# Mutations in a minibinder designed against L-threonylcarbamoyladenylate synthase

The target is L-threonylcarbamoyladenylate synthase from Spirochaetota.

Target sequence: MKIDAAEPGLAERLADSLSAGGVVIMPCDTIYGIVGPAPASQDRIRELKGRGEKSFLQLIAGPHWLPRFAVPAVPDRLSGYWPGPLTLIFPTGQGSVALRVPADPRLRLLLEKLDRPLYSTSVNRSGYPALWRIADILGEFETVVDLVVDAGDLPGRLPSTIVDLSQRPFRVLRQGALSIPPEALR

Starting binder sequence: MPDDDVFDLLKDQLEDVLSVPDDIFDISIEILLSQKDTYPRIYEYLKKRIEENPERRAAWEKAKQ

Predicted structure:
Amino acid sequence: MKIDAAEPGLAERLADSLSAGGVVIMPCDTIYGIVGPAPASQDRIRELKGRGEKSFLQLIAGPHWLPRFAVPAVPDRLSGYWPGPLTLIFPTGQGSVALRVPADPRLRLLLEKLDRPLYSTSVNRSGYPALWRIADILGEFETVVDLVVDAGDLPGRLPSTIVDLSQRPFRVLRQGALSIPPEALR
Amino acid sequence: MPDDDVFDLLKDQLEDVLSVPDDIFDISIEILLSQKDTYPRIYEYLKKRIEENPERRAAWEKAKQ
């Protein structure tokens, strides 16, 4: 199933699909993402990607959701980058969790309505480049996901920057759309 | 261990660095080289993926010199 990103009923269609445990492909701020409710969609997304990690980064509606993960607040020097293209990895008692508050206010409203995190990962099978042409995405994934949001081709967009908070100075693991000054990493 | 946790969590998203513009890729090489000791599993995975990518391998080999 495909829906145009400009369609007036998009938010309702997304909420209905995701509330039912559906997996969708949609723009996630910068690039297309495979998106599904956490934790219910974990196995399905892993199967779609062919192998790889046991879990995925989670989109959250705002920093007020951080206690749900038993992690501390965003460090002060980084707090101004949320909402935005910053993924933070927090150490937990049993591992790590990767979280982002998306820049798109419509995505934040969707998250508040669902009242649960959404997994987000690149639109690819594991080991292959992330897809950005809508025709390629539809050709490979339309029959195996519940909904594809067609926002056209998204060329030249950068993914989020990823920062690991497990020790100081904080470590940038992926340079993406956000450049963080070194002083904010201390 | 941060390396194992991050690898299990994000390796495909970290691989997205192969698809960024050349100037961002050069920064990504510097990050990767600086993290070999702290993130050895991520380092070896991405090194392999870069070396297998004909468009990226030359920049990686030059940066190692």
């Amino acid at each position: 199933m495909k829906i145009d990103a400009a369609e007036p009923g998009l938010a309702e269609r997304l909420a209905d699909s995701l509330s039912a445990g559906g997996v969708v492909i949609m723009p996630c701020d910068t690039i297309y993402g495979i998106v599904g409710p956490a934790p219910a969609s974990q196995d399905r997304i892993r199967e779609l990607k062919g192998r790889g990690e046991k879990s995925f980064l989670q989109l959250i509606a705002g920093p007020h959701w951080l206690p749900r993960f038993a992690v501390p607040a965003v460090p002060d020097r980084l707090s101004g980058y949320w909402p935005g293209p910053l993924t933070l990895i927090f150490p937990t008692g049993q591992g790590s969790v990767a979280l982002r508050v998306p820049a798109d206010p419509r995505l934040r409203l969707l998250l508040e309505k669902l009242d649960r995190p959404l997994y987000s990962t690149s639109v690819n099978r594991s080991g292959y480049p992330a897809l950005w042409r809508i025709a390629d995405i539809l050709g490979e994934f339309e029959t195996v996901v519940d909904l594809v949001v067609d926002a056209g081709d998204l060329p030249g967009r950068l993914p989020s920057t990823i920062v690991d908070l497990s020790q100081r100075p904080f470590r940038v693991l992926r340079q993406g759309a956000l450049s963080i000054p070194p002083e904010a990493l201390r | 261990m941060p390396d194992d946790d991050v690898f299990d969590l994000l390796k495909d998203q970290l691989e997205d660095v192969l698809s960024v513009p050349d100037d961002i890729f050069d920064i990504s090489i510097e990050i990767l080289l600086s993290q070999k000791d702290t993130y050895p599993r991520i380092y070896e995975y991405l090194k392999k993926r870069i070396e297998e990518n004909p468009e990226r391998r030359a920049a990686w080999e030059k940066a190692k010199q």

All structures and effects described here come from computational prediction rather than measurement.

## The connecting loop and helix 2

Step 1 introduces P21L, which is predicted to diminish binding sharply. Binder Pro21, in the loop between helices 1 and 2, rests against target Leu158, and the leucine variant cannot be placed reliably on the target. Leucine is also nonpolar, so the loss may reflect proline's role in constraining the loop. The starting design remains the incumbent.

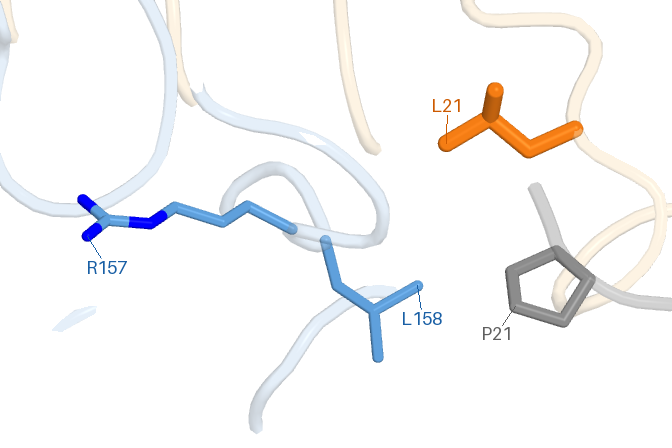
P21L near target Arg157 and Leu158, overlaid on the earlier pose, with the old side chain in gray, the new one in orange and target residues in blue. These views use one predicted model apiece and draw its polar contacts as dashes; the discussion ignores those that don't recur across predictions.

In step 2, T38E outperforms the incumbent in silico and is adopted. On binder helix 2, Thr38 hydrogen-bonds to target Arg171, whereas the longer, negatively charged glutamate lies against that arginine and forms a salt bridge. Binder Gln35 also gains contact with it. Charge pairing plausibly explains the gain.

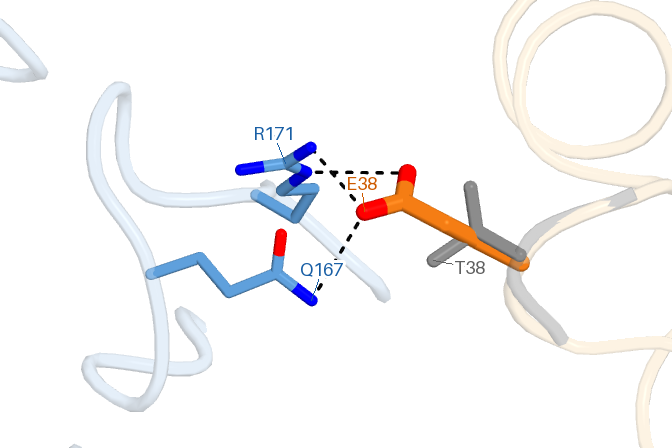
T38E with target Gln167 and Arg171.

## Helix 1 and contacts elsewhere in the binder

Step 3, K11M/I24L/R49V, underperforms in silico and is discarded. Binder Lys11 donates a hydrogen bond to target Ser126, which methionine only grazes. Binder Arg49, on helix 3, hydrogen-bonds to the backbone of target Gly127, while valine makes no lasting contact. Binder residue 24 shifts from target Gln175 to Leu158. Losing both polar links to one target loop is a likely cost, although no mutation is isolated.

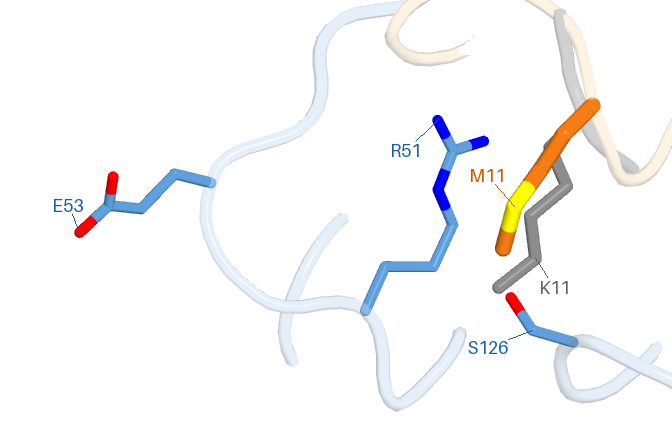
K11M with target Arg51, Glu53 and Ser126.

With L9I in step 4, predicted binding is essentially unchanged, and the incumbent stays. Leu9 on binder helix 1 touches target Ser55, Phe56, Ser96 and Val97. Isoleucine keeps only Phe56 and Ser96, and binder Leu14 loses contact with target Leu173. The site appears to accept either branched hydrophobic residue.

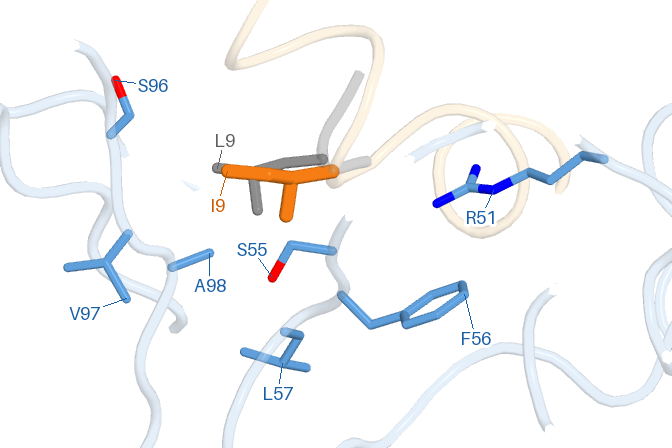
L9I with target residues including Ser55, Phe56, Ser96 and Val97.

Step 5 combines D16E/P21L/E38D and underperforms by a wide margin in silico. In the incumbent, binder Asp16 and Glu38 form salt bridges with target Arg174 and Arg171, respectively. Both mutations preserve charge while altering reach, yet no dependable pose emerges. P21L has this effect alone, so the rejected variant says little about the acidic residues.

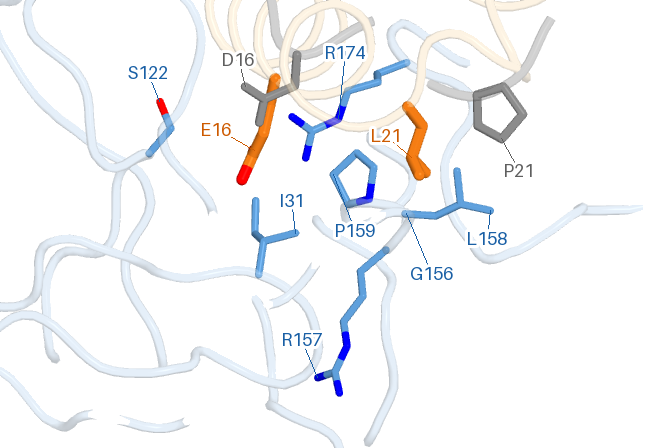
D16E and P21L, overlaid on the earlier pose, with target residues including Leu158, Pro159 and Arg174.

In step 6, E15F/I24L/I31Y is predicted to diminish binding severely and is dropped. The incumbent's Glu15, Ile24 and Ile31 contact target Gly127, Gln175 and Val172, respectively, but the variant's placement is uncertain. Since a variant carrying I24L still docks in step 3, the bulky aromatic residues are the likelier cause.

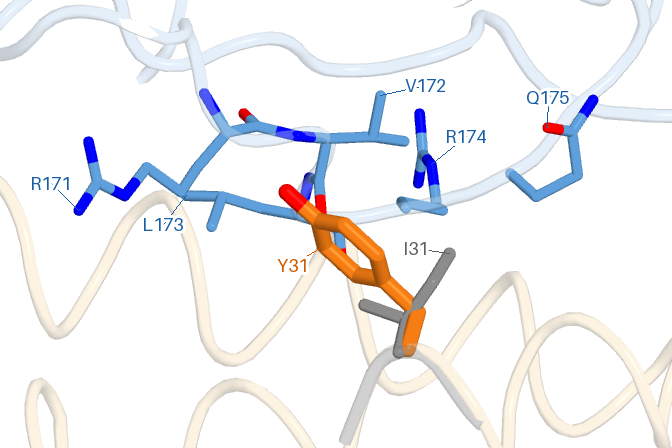
I31Y, overlaid on the earlier pose, beside the target segment from Arg171 to Gln175.

## The N-terminal helix and its surroundings

Step 7, P2R/V6I/D16Q, is predicted to boost binding and becomes the incumbent. Binder Pro2 only skims target Asp164 and Ser166. Arginine forms a salt bridge with Asp164, hydrogen-bonds to Ser96 and Ser166, and lies against Pro91. Binder Ile6 keeps valine's contacts with target Ile89 and Leu173 and, being slightly larger, also reaches Asp164. Binder residue 16 trades its salt bridge with target Arg174 for contact with Pro159. The added N-terminal contacts may outweigh that lost charge pair, but the contributions cannot be separated.

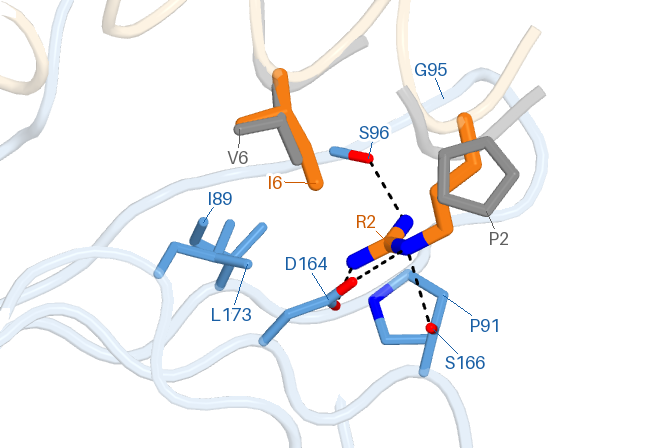
P2R and V6I with target residues including Ile89, Ser96, Asp164, Ser166 and Leu173.

D8E, in step 8, performs on a par with the incumbent in silico and is not kept. Binder Glu8 retains aspartate's packing and backbone hydrogen bond with target Lys54 but loses the salt bridge. That charge pair therefore seems to contribute little.

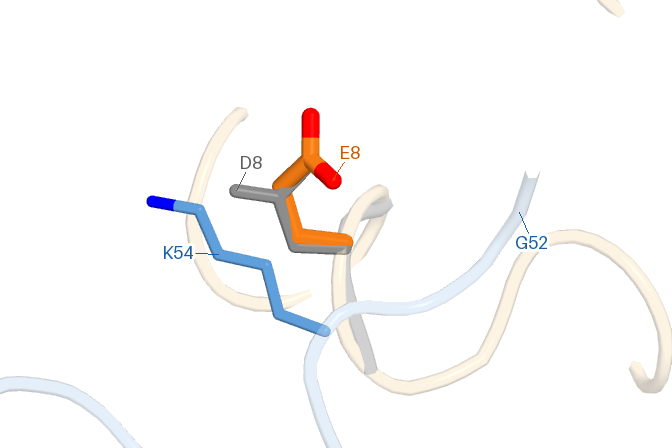
D8E with target Gly52 and Lys54.

Step 9 brings L10N/Q13H/Y45Q, which heavily underperforms in silico and is rejected. Binder Leu10 sits among target Ile89, Ala98 and Ile162, a nonpolar patch poorly suited to asparagine. Binder Gln13 hydrogen-bonds to target Thr121 and the Ser120 backbone, a geometry histidine may not reproduce. Binder Tyr45 only brushes target Gly127. The helix 1 mutations are the more plausible culprits, though the variant yields no trustworthy pose to confirm this.

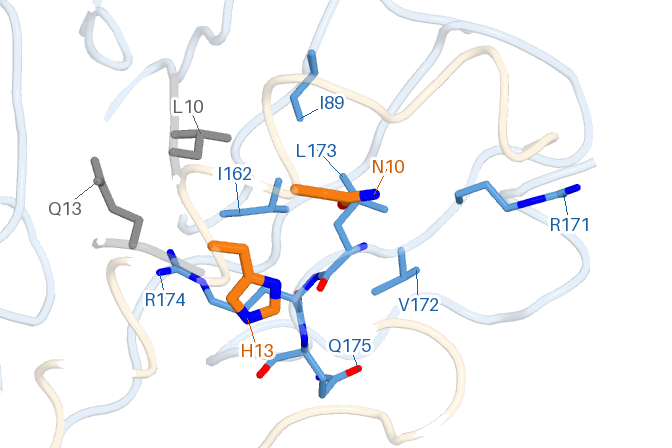
Q13H and L10N, overlaid on the earlier pose, with target residues including Ile89, Ile162, Leu173 and Arg174.

For R2A/Q16E/Q35N in step 10, little change in binding is predicted, so the incumbent stands. Binder Ala2 gives up arginine's salt bridge and hydrogen bonds, while Glu16 restores a salt bridge with target Arg174. Binder Asn35 keeps glutamine's hydrogen bond to the target Val172 backbone and adds one to Arg171. Gains may offset losses here, and Arg2 is evidently dispensable in this combination.

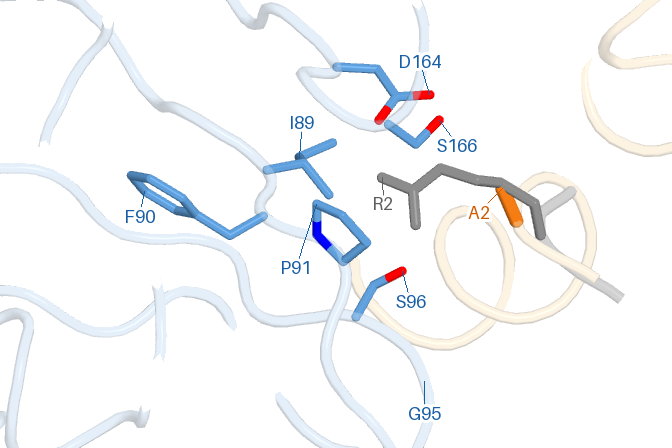
R2A with target residues including Pro91, Ser96, Asp164 and Ser166.

## Nonpolar and aromatic contacts across the interface

Step 11, V20I/Y39W/R49Y, is predicted to diminish binding greatly and is set aside. Binder Tyr39 lies on target Arg171 and Leu173 and hydrogen-bonds to Asp164. Tryptophan is bulkier and lacks the hydroxyl. The other mutations enlarge binder Val20, beside target Leu158, and replace the arginine that bonds to target Gly127. Any of them could contribute, as the variant has no reliable docked position.

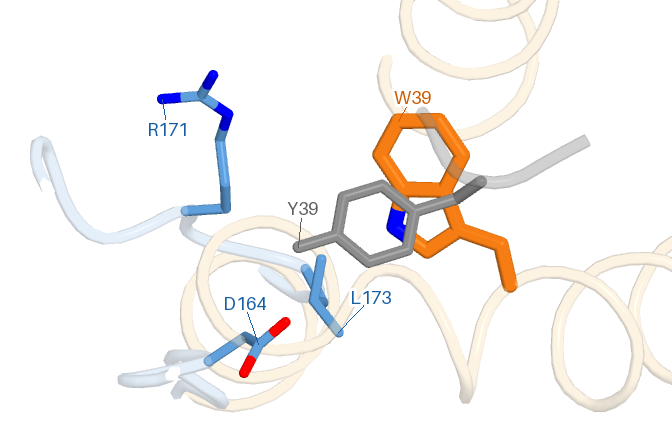
Y39W, overlaid on the earlier pose, with target Asp164, Arg171 and Leu173.

In step 12, R2F/L14F/I24L markedly underperforms in silico and is not retained. Binder Phe2 touches target Asp164 and Ser166 without arginine's polar bonds, and Phe14 contacts target Leu173 as leucine does. Binder residue 24 again moves from target Gln175 to Leu158, and binder Asp12 loses its hydrogen bond to target Ser126. Given the tolerance of Ala2 in step 10, aromatic bulk or a shifted fit may matter more than the missing arginine.

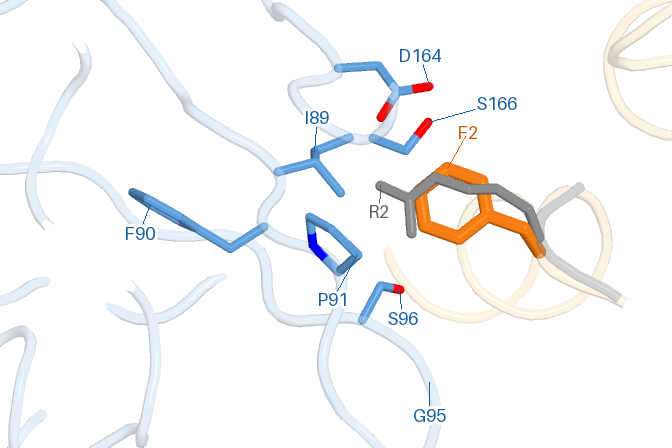
R2F with target residues including Pro91, Ser96, Asp164 and Ser166.

A steep drop in binding is predicted for L9M/V17L/R49H in step 13, leaving the incumbent in place. Unlike leucine, binder Met9 misses target Ser55, Phe56 and Val97, and it reaches Ile89 instead. Binder Leu17 keeps valine's contact with target Arg174, while binder His49 loses the bond to target Gly127. Leaving Phe56 and Gly127 may both be costly, although the contacts do not fully explain a loss this large.

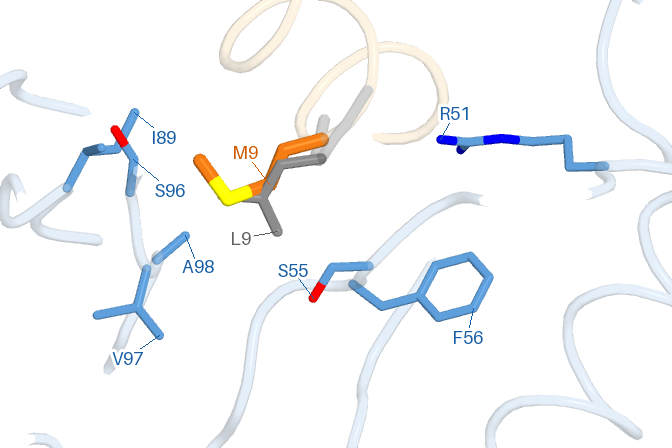
L9M with target residues including Ser55, Phe56, Ile89, Val97 and Ala98.

## The binding faces of helices 1 and 2

Step 14, L9I/Q13E/V17I, outperforms the incumbent in silico and replaces it. Binder Ile9 stays on target Ser55, Phe56 and Ser96 but leaves Val97 and Ala98. Binder Glu13 keeps glutamine's hydrogen bonds with target Thr121 and Arg174, the latter through its own backbone, and switches its other bond from the Ser120 backbone to that of Ser122. A carboxylate is well suited to accepting such bonds. Binder Ile17 offers target Arg174 more nonpolar surface than valine. Because L9I alone is neutral in an earlier background, the gain probably involves Q13E, V17I or both.

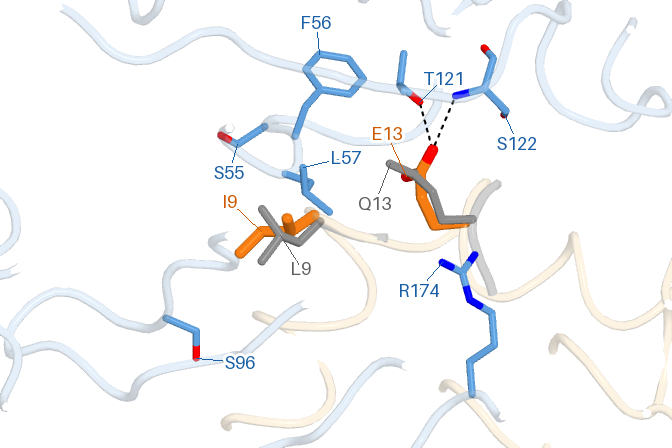
L9I and Q13E with target residues including Phe56, Ser96, Thr121, Ser122 and Arg174.

In step 15, R2P/I6F/I31V is predicted to diminish binding and is discarded. Binder Pro2 loses arginine's bonds to target Ser96, Asp164 and Ser166. Binder Phe6 keeps isoleucine's contacts and adds target Ser96, but binder Leu10 loses target Ala98, perhaps displaced by the ring. Binder Val31, smaller than isoleucine, retains target Leu173 but not Val172. The cost may be shared among these changes.

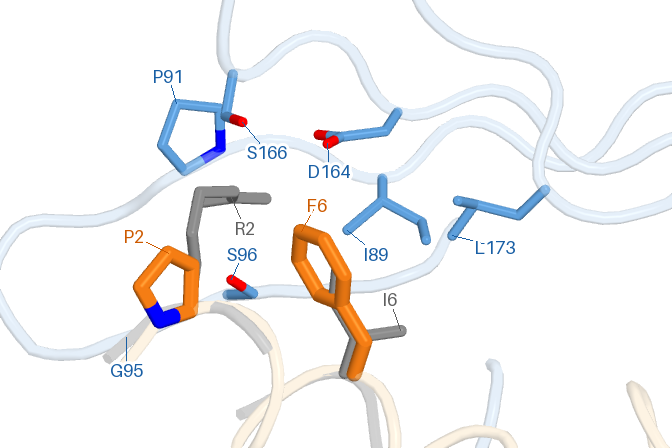
I6F and R2P with target residues including Ile89, Ser96, Asp164, Ser166 and Leu173.

## The resulting complex

The best design is that of step 14, carrying P2R/V6I/L9I/Q13E/D16Q/V17I/T38E. It far outperforms the starting binder in silico, and its interface is predicted with confidence.

Final binder sequence: MRDDDIFDILKDELEQILSVPDDIFDISIEILLSQKDEYPRIYEYLKKRIEENPERRAAWEKAKQ

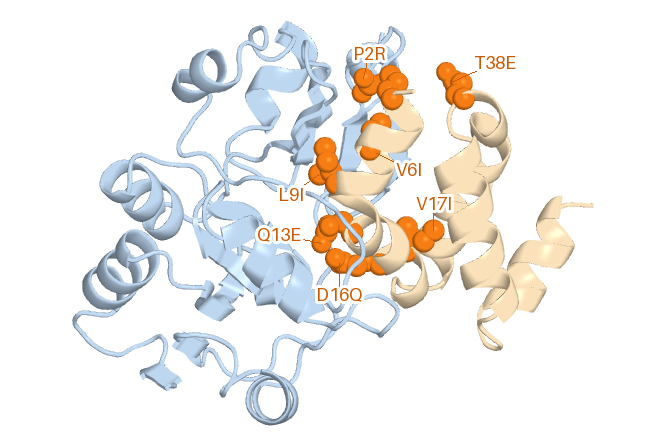
The final complex, with the target in pale blue, the binder in pale orange and side chains that differ from the start as orange spheres.

## What the target favors

The predictions favor a branched aliphatic face on binder helix 1. Ile6, Leu10 and Leu14 together cover target Ile89, Ala98, Ile162 and Leu173, while leucine or isoleucine at binder position 9 meets target Phe56. Binder Ile17 and Ile31 extend the packing to the target strand spanning Val172 to Arg174.

Polar groups complete the modelled interface. The clearest gain comes from binder Glu38 opposite target Arg171. The best design also pairs binder Arg2 and Tyr39 with target Asp164, and binder Glu13 with target Thr121 and Ser122. Binder Asp12 forms a salt bridge with target Lys49, while binder Lys11 and Arg49 hold the target loop at Ser126 and Gly127. Salt bridges from binder positions 8 and 16 appear optional.

The predictions most directly disfavor replacing binder Pro21 with leucine. They also argue against new aromatic bulk at the interface, a polar residue at binder position 10, leucine at 24 and the loss of Arg49, although each of these appears only alongside other mutations.